Shaping a nanobody against a NIPSNAP family protein

The target is a NIPSNAP family protein from Gammaproteobacteria, or possibly one domain of it. The site is formed mostly by helices, along with neighbouring strands, and mixes charged and aromatic side chains.

Target sequence: MIYEVRRYETMPGMMPALHELMANVAMPVFEKVGMRVVGAWEPLVGDYSNVLTYVLAWESMNERAEKWDIFFSHSDWKMGRREAVKKLGKPMVSREFHFFLNPTSYSPLQ

Starting nanobody sequence: EVQLVESGGGTVQPGGSLRLSCEVSGTSFIIISMGWDRQAPGKQRELVATISRRGYTMYADSVKGRFAISRDKDKNTVYLEMNNLKPEDTAVYYCDVEYGRGESFIVEESWGQGTQVTVSS

Computed backbone of the complex, before any changes:
Amino acid sequence: MIYEVRRYETMPGMMPALHELMANVAMPVFEKVGMRVVGAWEPLVGDYSNVLTYVLAWESMNERAEKWDIFFSHSDWKMGRREAVKKLGKPMVSREFHFFLNPTSYSPLQ
Amino acid sequence: EVQLVESGGGTVQPGGSLRLSCEVSGTSFIIISMGWDRQAPGKQRELVATISRRGYTMYADSVKGRFAISRDKDKNTVYLEMNNLKPEDTAVYYCDVEYGRGESFIVEESWGQGTQVTVSS
Repeated sequence: MIYEVRRYETMPGMMPALHELMANVAMPVFEKVGMRVVGAWEPLVGDYSNVLTYVLAWESMNERAEKWDIFFSHSDWKMGRREAVKKLGKPMVSREFHFFLNPTSYSPLQ
Repeated sequence: EVQLVESGGGTVQPGGSLRLSCEVSGTSFIIISMGWDRQAPGKQRELVATISRRGYTMYADSVKGRFAISRDKDKNTVYLEMNNLKPEDTAVYYCDVEYGRGESFIVEESWGQGTQVTVSS
């Protein structure tokens, strides 16, 4: 599997809003589209307090391209995103990062 | 700045057809998705149809089988073919576009001024 790590740094005070968007909108749409979520994490202790990290698993980069394309145009995502923006009236995320990983031979997750 | 210009609205008899178009122009941007919303008087705005960058489409149940969304990639233009129109389809139709720097969870959204579609019974 190919693993995509995504990190969203939030604007101050916006982690609860991002968690709501993820839990109530993004995660259900990931499932409907057939996107494999390995996990999603928030900081317990560390350098950053305002960051969400989650990991997706892909069989190929083409699968990734196809499914992200469907996700962003999915009516549930578009409607949920609009509702979150309307409720907040200001930006939620300041920076987005992502990168891709191959598992090592000793990884329990292949 | 992104600009959207809608056209193709008008008045039609029940069972008739209309074709809406929307041209998106402005600065350099990556279009993530395009679509159409509508709002009837006294009702909430509803999503009618969407089309992804790669051409995947979704429709509201109320228009499925009657409306068809399509796009011209070369012109950044989206179309809505509306067939077998009903009085319930009377609304202001808004073109929308979501755009950004590619595969971003954070996108910008712009709408046009809307075009009136009236289906007289």

Every structure and outcome here is a computed prediction, with no experiment behind it. Residues are numbered sequentially along each chain, not by an antibody scheme.

At the start, the binder's CDR1 loop meets target F72, S73 and K78, while CDR2 lies around target D69. CDR3 reaches from the target's strands to its basic K78 and R82. Each mutant is built on the best design so far, the baseline, and all mutations are in the binder.

How would you rate I32L, R53A and E103V as a change to binding? Beneficial, the prediction says. In CDR3, V103 gives up the glutamate's salt bridge to target R64 but rests against target W68 and F72, keeping its backbone hydrogen bond to target R6. Binder L32 and A53 keep their predecessors' contacts. A nonpolar side chain plausibly suits those aromatic rings, though no single mutation can take the credit. This mutant becomes the baseline.

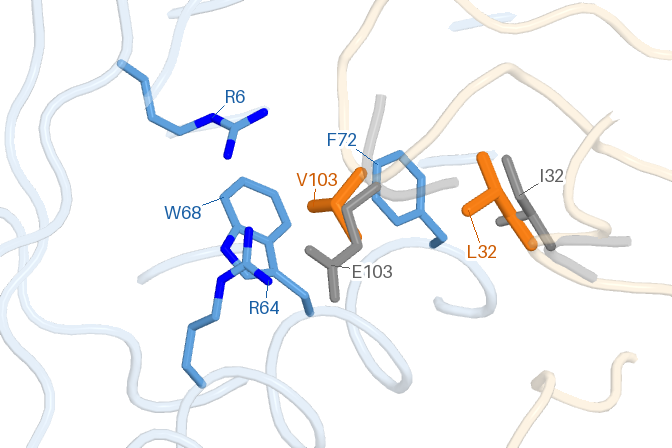
E103V and I32L, with old side chains in gray, new ones in orange, and target R6, R64, W68 and F72 in blue. Throughout, dashed lines are the polar contacts of just the one model drawn; a bond that most other predictions lack is treated as absent in the text.

What do D96K, F105Y and E109Y do to affinity? They lower predicted affinity sharply. The mutant cannot be placed reliably, so its contacts are unknown. In the baseline, binder D96 and E109 pair with target K78 and R82, and binder F105 sits in a hydrophobic pocket that includes target Y8, M22, F71 and W77. Removing those acids and adding a lysine probably spoils the charge match.

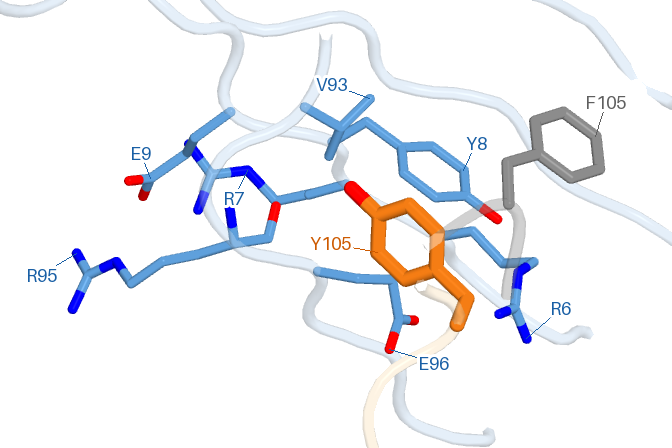
F105Y laid onto the baseline pose, near target R6, Y8, V93 and E96.

How do M58E, E98S, R101P and V107I affect recognition of the target? Modelled recognition improves. In CDR2, E58 trades methionine's contact with target H74 for hydrogen bonds to the backbone and side chain of target S75, a natural role for a carboxylate. In CDR3, S98 bonds to target K78 instead of W77, I107 adds contact with target F72, and P101 makes no lasting contact. Several of these may help, and all four mutations join the baseline.

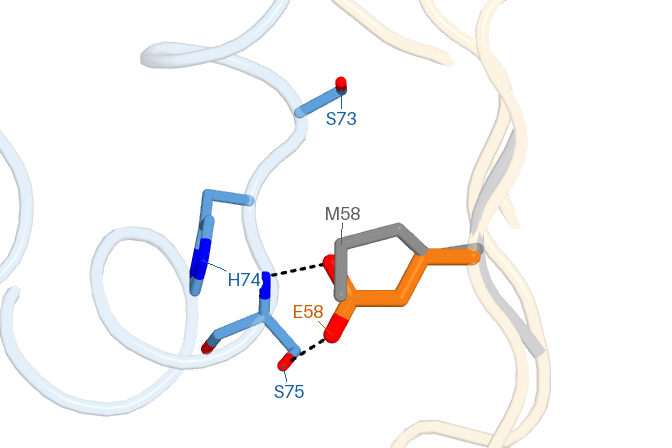
M58E beside target S73, H74 and S75.

Is the mutant with E58Y, D96Q and S104N a downgrade? Yes, a large one is predicted. Binder Y58 loses the hydrogen bonds to target S75, and Q96 offers only a hydrogen bond to target K78 where aspartate formed salt bridges with K78 and R82. Binder N104 leaves target E96 for W68 and F72. The loss of polar anchors is the likely cause.

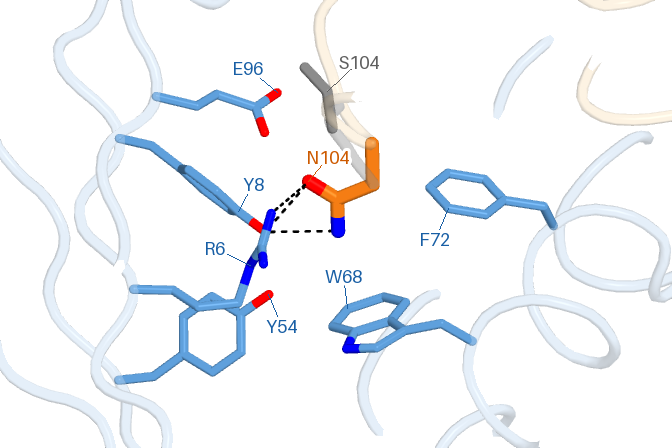
S104N among target R6, W68, F72 and E96.

Would the nanobody bind better or worse after L32I, T50K, V103Q and F105V? Much worse, by prediction. The small V105 no longer reaches target M22, A26, F71 or W77, probably leaving the pocket underfilled, and binder Q103 leaves the aromatic patch for target H98. Binder I32 still touches target F72, while K50 gains contacts but puts a positive charge beside target K78.

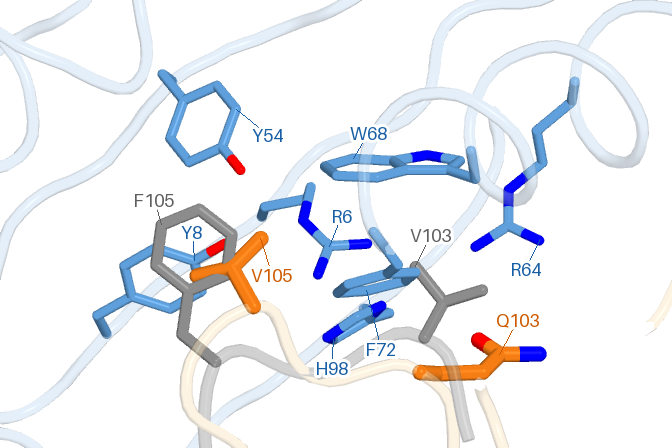
F105V and V103Q with target Y8, W68, F72 and H98.

How do T50D, D96Q, V103P and E108S rate? Very harmful to predicted binding. Binder D50 gains a salt bridge to target K78 but loses threonine's bond to the backbone of target S73, and Q96 again forfeits its salt bridges. Binder P103 keeps most of valine's contacts, and S108 stays peripheral. An acid at position 50 apparently cannot stand in for the one at 96.

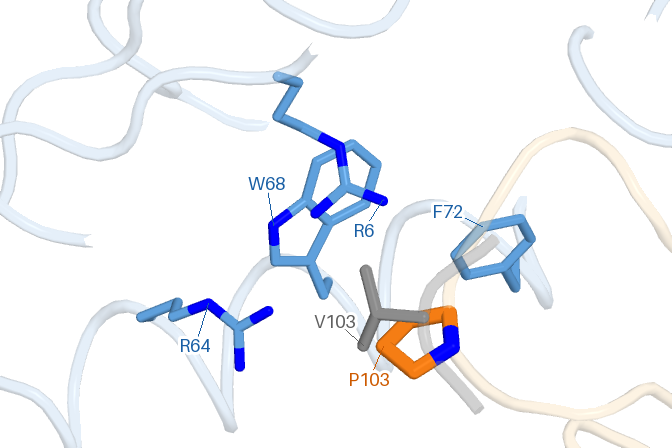
V103P beside target R6, R64, W68 and F72.

What happens to affinity with R54T, D96E, S104V and F105E? It is predicted to fall steeply. Binder E105 pairs with target R6 and abandons most of the pocket, where a charge would presumably be costly to bury. The binder's new E96 pairs with target K78 but not R82. Binder T54 loses a salt bridge to target E66, and V104 loses serine's hydrogen bond to target E96.

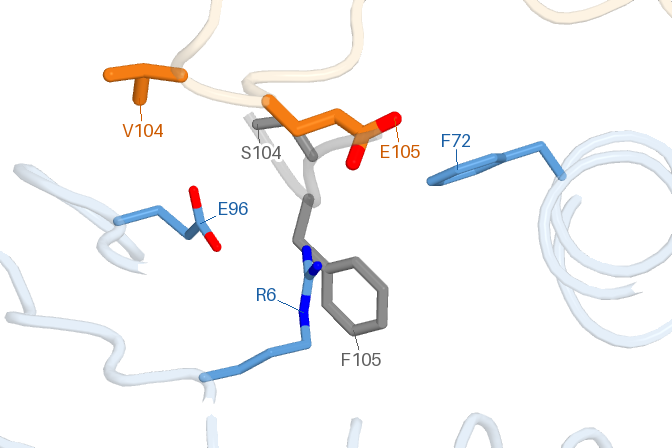
F105E and S104V near target R6, F72 and E96, with the old binder laid onto the new pose.

How does recognition fare with T50D, E58D and E108Q? It suffers badly in the model. Binder D50 again exchanges the bond to the target's S73 backbone for a salt bridge to K78. Binder D58 still bonds to target S75, although framework L47 loses touch with that serine, and position 108 had little contact to lose. These modest shifts do not readily explain so large a drop.

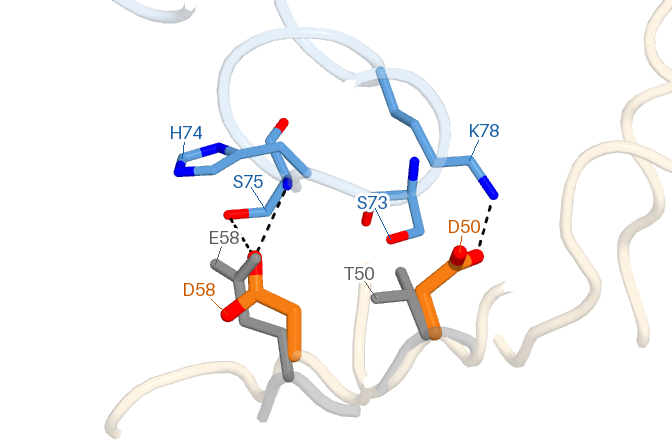
E58D and T50D with target S73, H74, S75 and K78.

Should S52M, V103M and S104W count as a step down? Yes, the prediction is a downgrade. Binder W104 takes over target W68 and F72, while M103 shifts to target E96 and loses the backbone bond to target R6. Binder M52 lacks serine's hydrogen bond to target D69, and CDR1 loses its hold on target F72, S73 and K78. The added bulk seems to displace useful contacts.

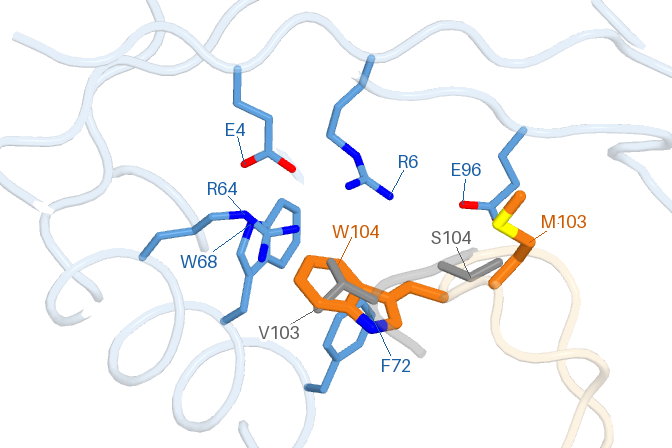
S104W and V103M among target R6, W68, F72 and E96.

Is binding stronger or weaker with S33T, A53F and I107F? Far weaker, as computed. Locally little looks amiss, since T33 adds target F72, F107 adds target W77, and F53 keeps its backbone bond to target D69. Yet binder L32 loses target F72, L47 loses target M79, and T50 loses its bond to target S73. The larger side chains may nudge the binder out of its seat.

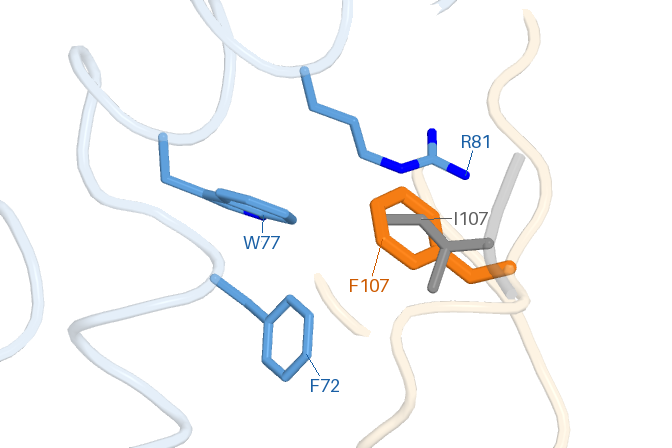
I107F beside target F72, W77 and R81.

How would you judge I51F, R54T, G55S and F105M? Harmful to binding, the model suggests. Binder M105 stays in the pocket against target Y8, L21 and W77, but misses target F71 and other residues that the ring reached. A flexible chain probably fills this space less well. Binder T54 again loses the salt bridge to target E66, while positions 51 and 55 only graze the target.

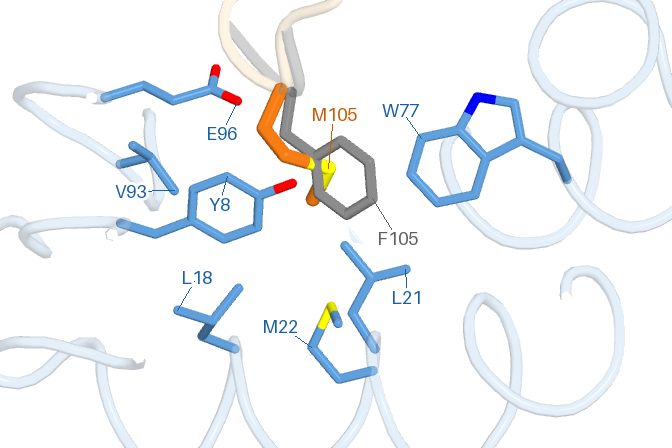
F105M among target Y8, L21, M22 and W77.

Where do S33I, Y56W, I107L and E109F take affinity? Far lower, by prediction. Binder F109 lies against target R82 and V85 but cannot form glutamate's salt bridges, and binder positions 33 and 98 lose their hydrogen bonds to target K78. Binder W56 spreads onto target S73 and H74, while L107 loses its packing against target R81. Extra nonpolar contact seems a poor substitute for the lysine's polar partners.

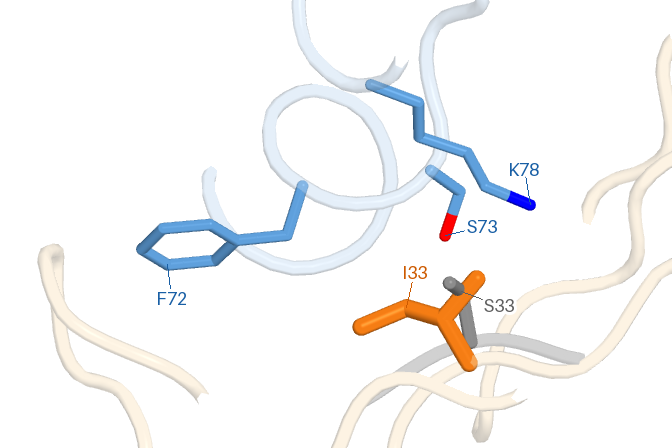
S33I beside target F72, S73 and K78.

What is the effect of L32F, S52H and Y56I on recognition? It is predicted to suffer greatly, and no dependable binding geometry emerges. In the baseline, these positions meet target F72, D69 and I70, respectively. Histidine may be too large for the place where serine bonds to the aspartate, but there are no new contacts to confirm this.

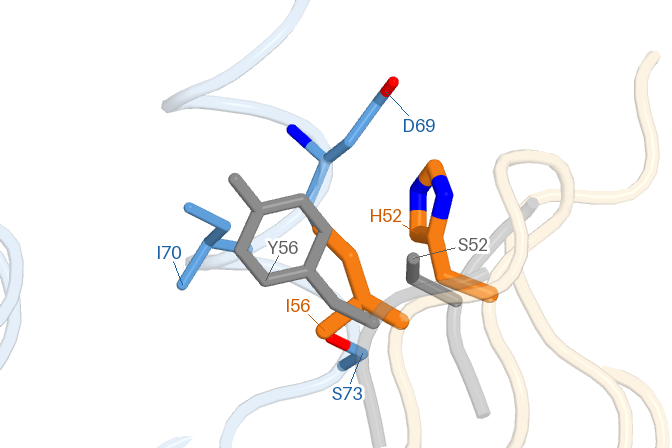
S52H and Y56I with target D69, I70 and S73.

Does the mutant with S33D, R54Y and Y56V fall below the baseline? Yes, far below in predicted binding, and its placement is uncertain. It removes the arginine that pairs with target E66 and the ring that covers target I70, and alters the serine that bonds to target K78. Any of these could matter.

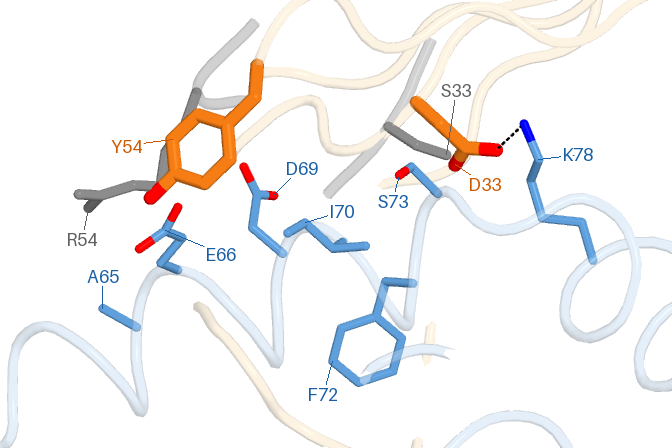
R54Y and S33D with target E66, D69, S73 and K78.

Would the nanobody hold the target more or less tightly after L32F, E58D, F105W and E109D? Much less tightly, the prediction says. The new residues look well engaged: W105 hydrogen-bonds to target Y8, F32 adds target W68 and D69, D109 adds a salt bridge to target R81, and D58 holds target S75. However, binder V103 loses target R6, W68 and F72, suggesting that the bigger rings displace part of CDR3.

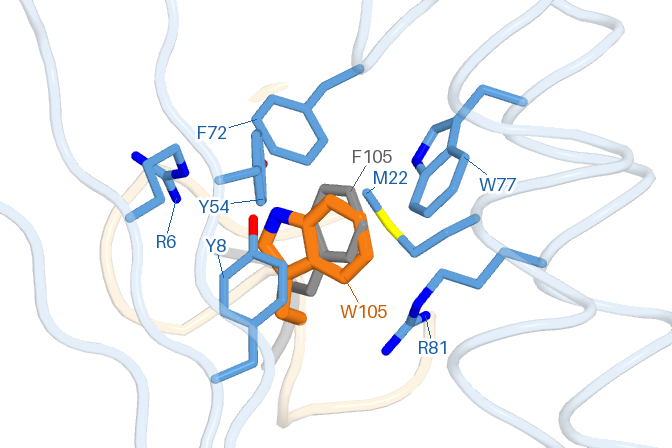
F105W among target Y8, M22, F72 and W77.

How should we rate M34L, E58M, S98D and Y99F? Strongly harmful in the prediction, which yields no trustworthy complex. Binder positions 34 and 99 have no stable target contact in the baseline, so they might act through loop shape. Binder M58 lacks the carboxylate that bonds to target S75, but the starting design also has that methionine and an acid at 98, so the contacts leave this result unexplained.

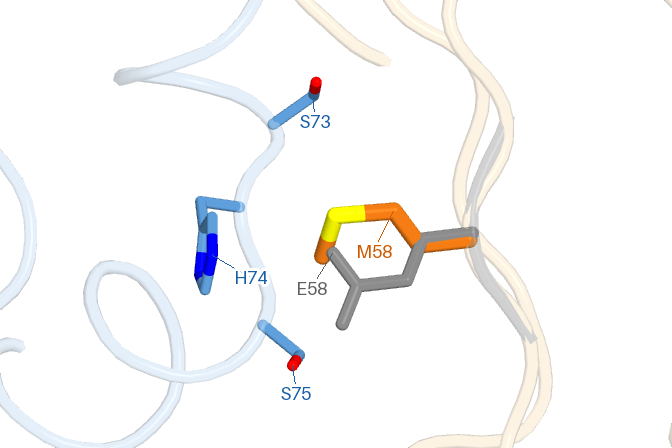
E58M laid onto the baseline pose, beside target S73, H74 and S75.

What do S52D, Y56F and F105Y do to affinity? They cut predicted affinity severely, leaving no convincing placement. Judging from the baseline, binder D52 would face the like-charged target D69, and Y105 would bring a hydroxyl into a largely nonpolar pocket. Binder F56 retains a ring for target I70, making it a less obvious suspect.

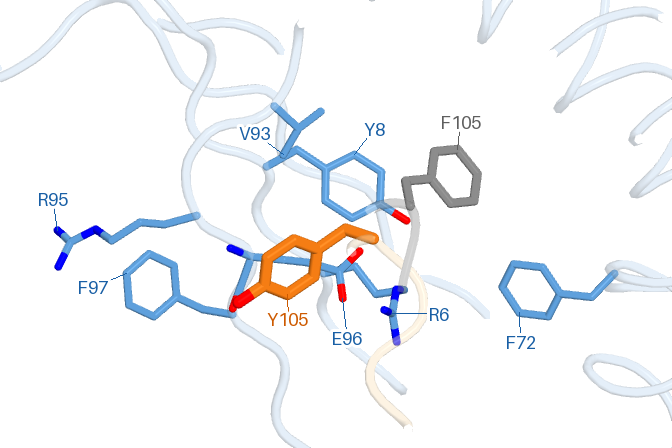
F105Y laid onto the baseline pose, near target R6, Y8, F72 and E96.

How well is the target recognised after Y56F, D96Y and S104T? Much less well, according to the model. Binder F56 still touches target I70, and T104 keeps the hydrogen bond to target E96. Binder Y96 merely leans on target K78, and binder L32 and I107 lose target F72. The missing salt bridges to target K78 and R82 are the likeliest explanation.

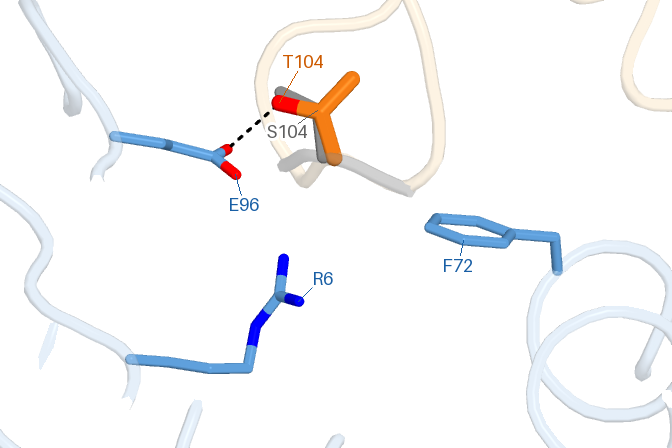
S104T beside target R6, F72 and E96.

The best design overall carries I32L, R53A, M58E, E98S, R101P, E103V and V107I. It is predicted to bind far better than the starting nanobody, with a confidently modelled interface.

Final sequence: EVQLVESGGGTVQPGGSLRLSCEVSGTSFIILSMGWDRQAPGKQRELVATISARGYTEYADSVKGRFAISRDKDKNTVYLEMNNLKPEDTAVYYCDVSYGPGVSFIIEESWGQGTQVTVSS

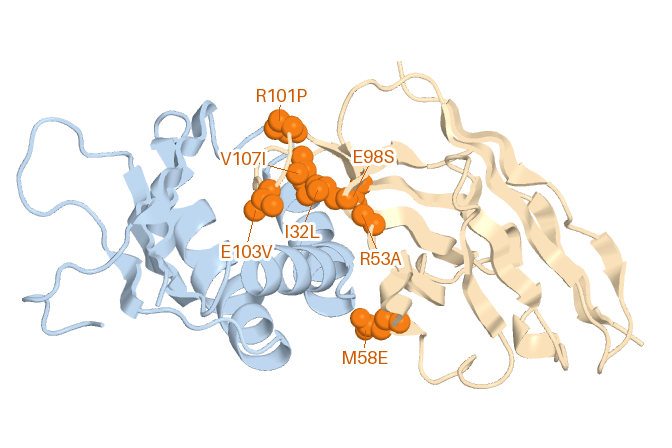
The whole final complex, with the target in pale blue, the binder in pale orange and side chains that differ from the start as orange spheres.

What, then, does this target want from a binder? Because the mutations always come in groups, preferences at single positions are inferences. The predictions favor a hydrophobic stretch of CDR3, with phenylalanine at 105 in the pocket lined by target Y8, M22, F71 and W77. Every mutant with a smaller, larger or more polar residue there fares worse. Around it they favor moderately sized aliphatic side chains, with binder L32, V103 and I107 gathered on target F72.

The predictions also favor acids facing target K78 and R82, particularly aspartate at binder position 96, supported by E109 and the unvaried framework D37. Small hydroxyl residues suit the binder's hydrogen-bonding positions: S33 and S98 for target K78, T50 for target S73, S52 for target D69, and S104 for target E96. Binder E58 suits target S75, R54 complements target E66, and Y56 covers target I70. The predictions discourage removing the acids at 96 and 109, putting charge in the pocket, and adding bulk that gains local contact while dislodging its neighbours.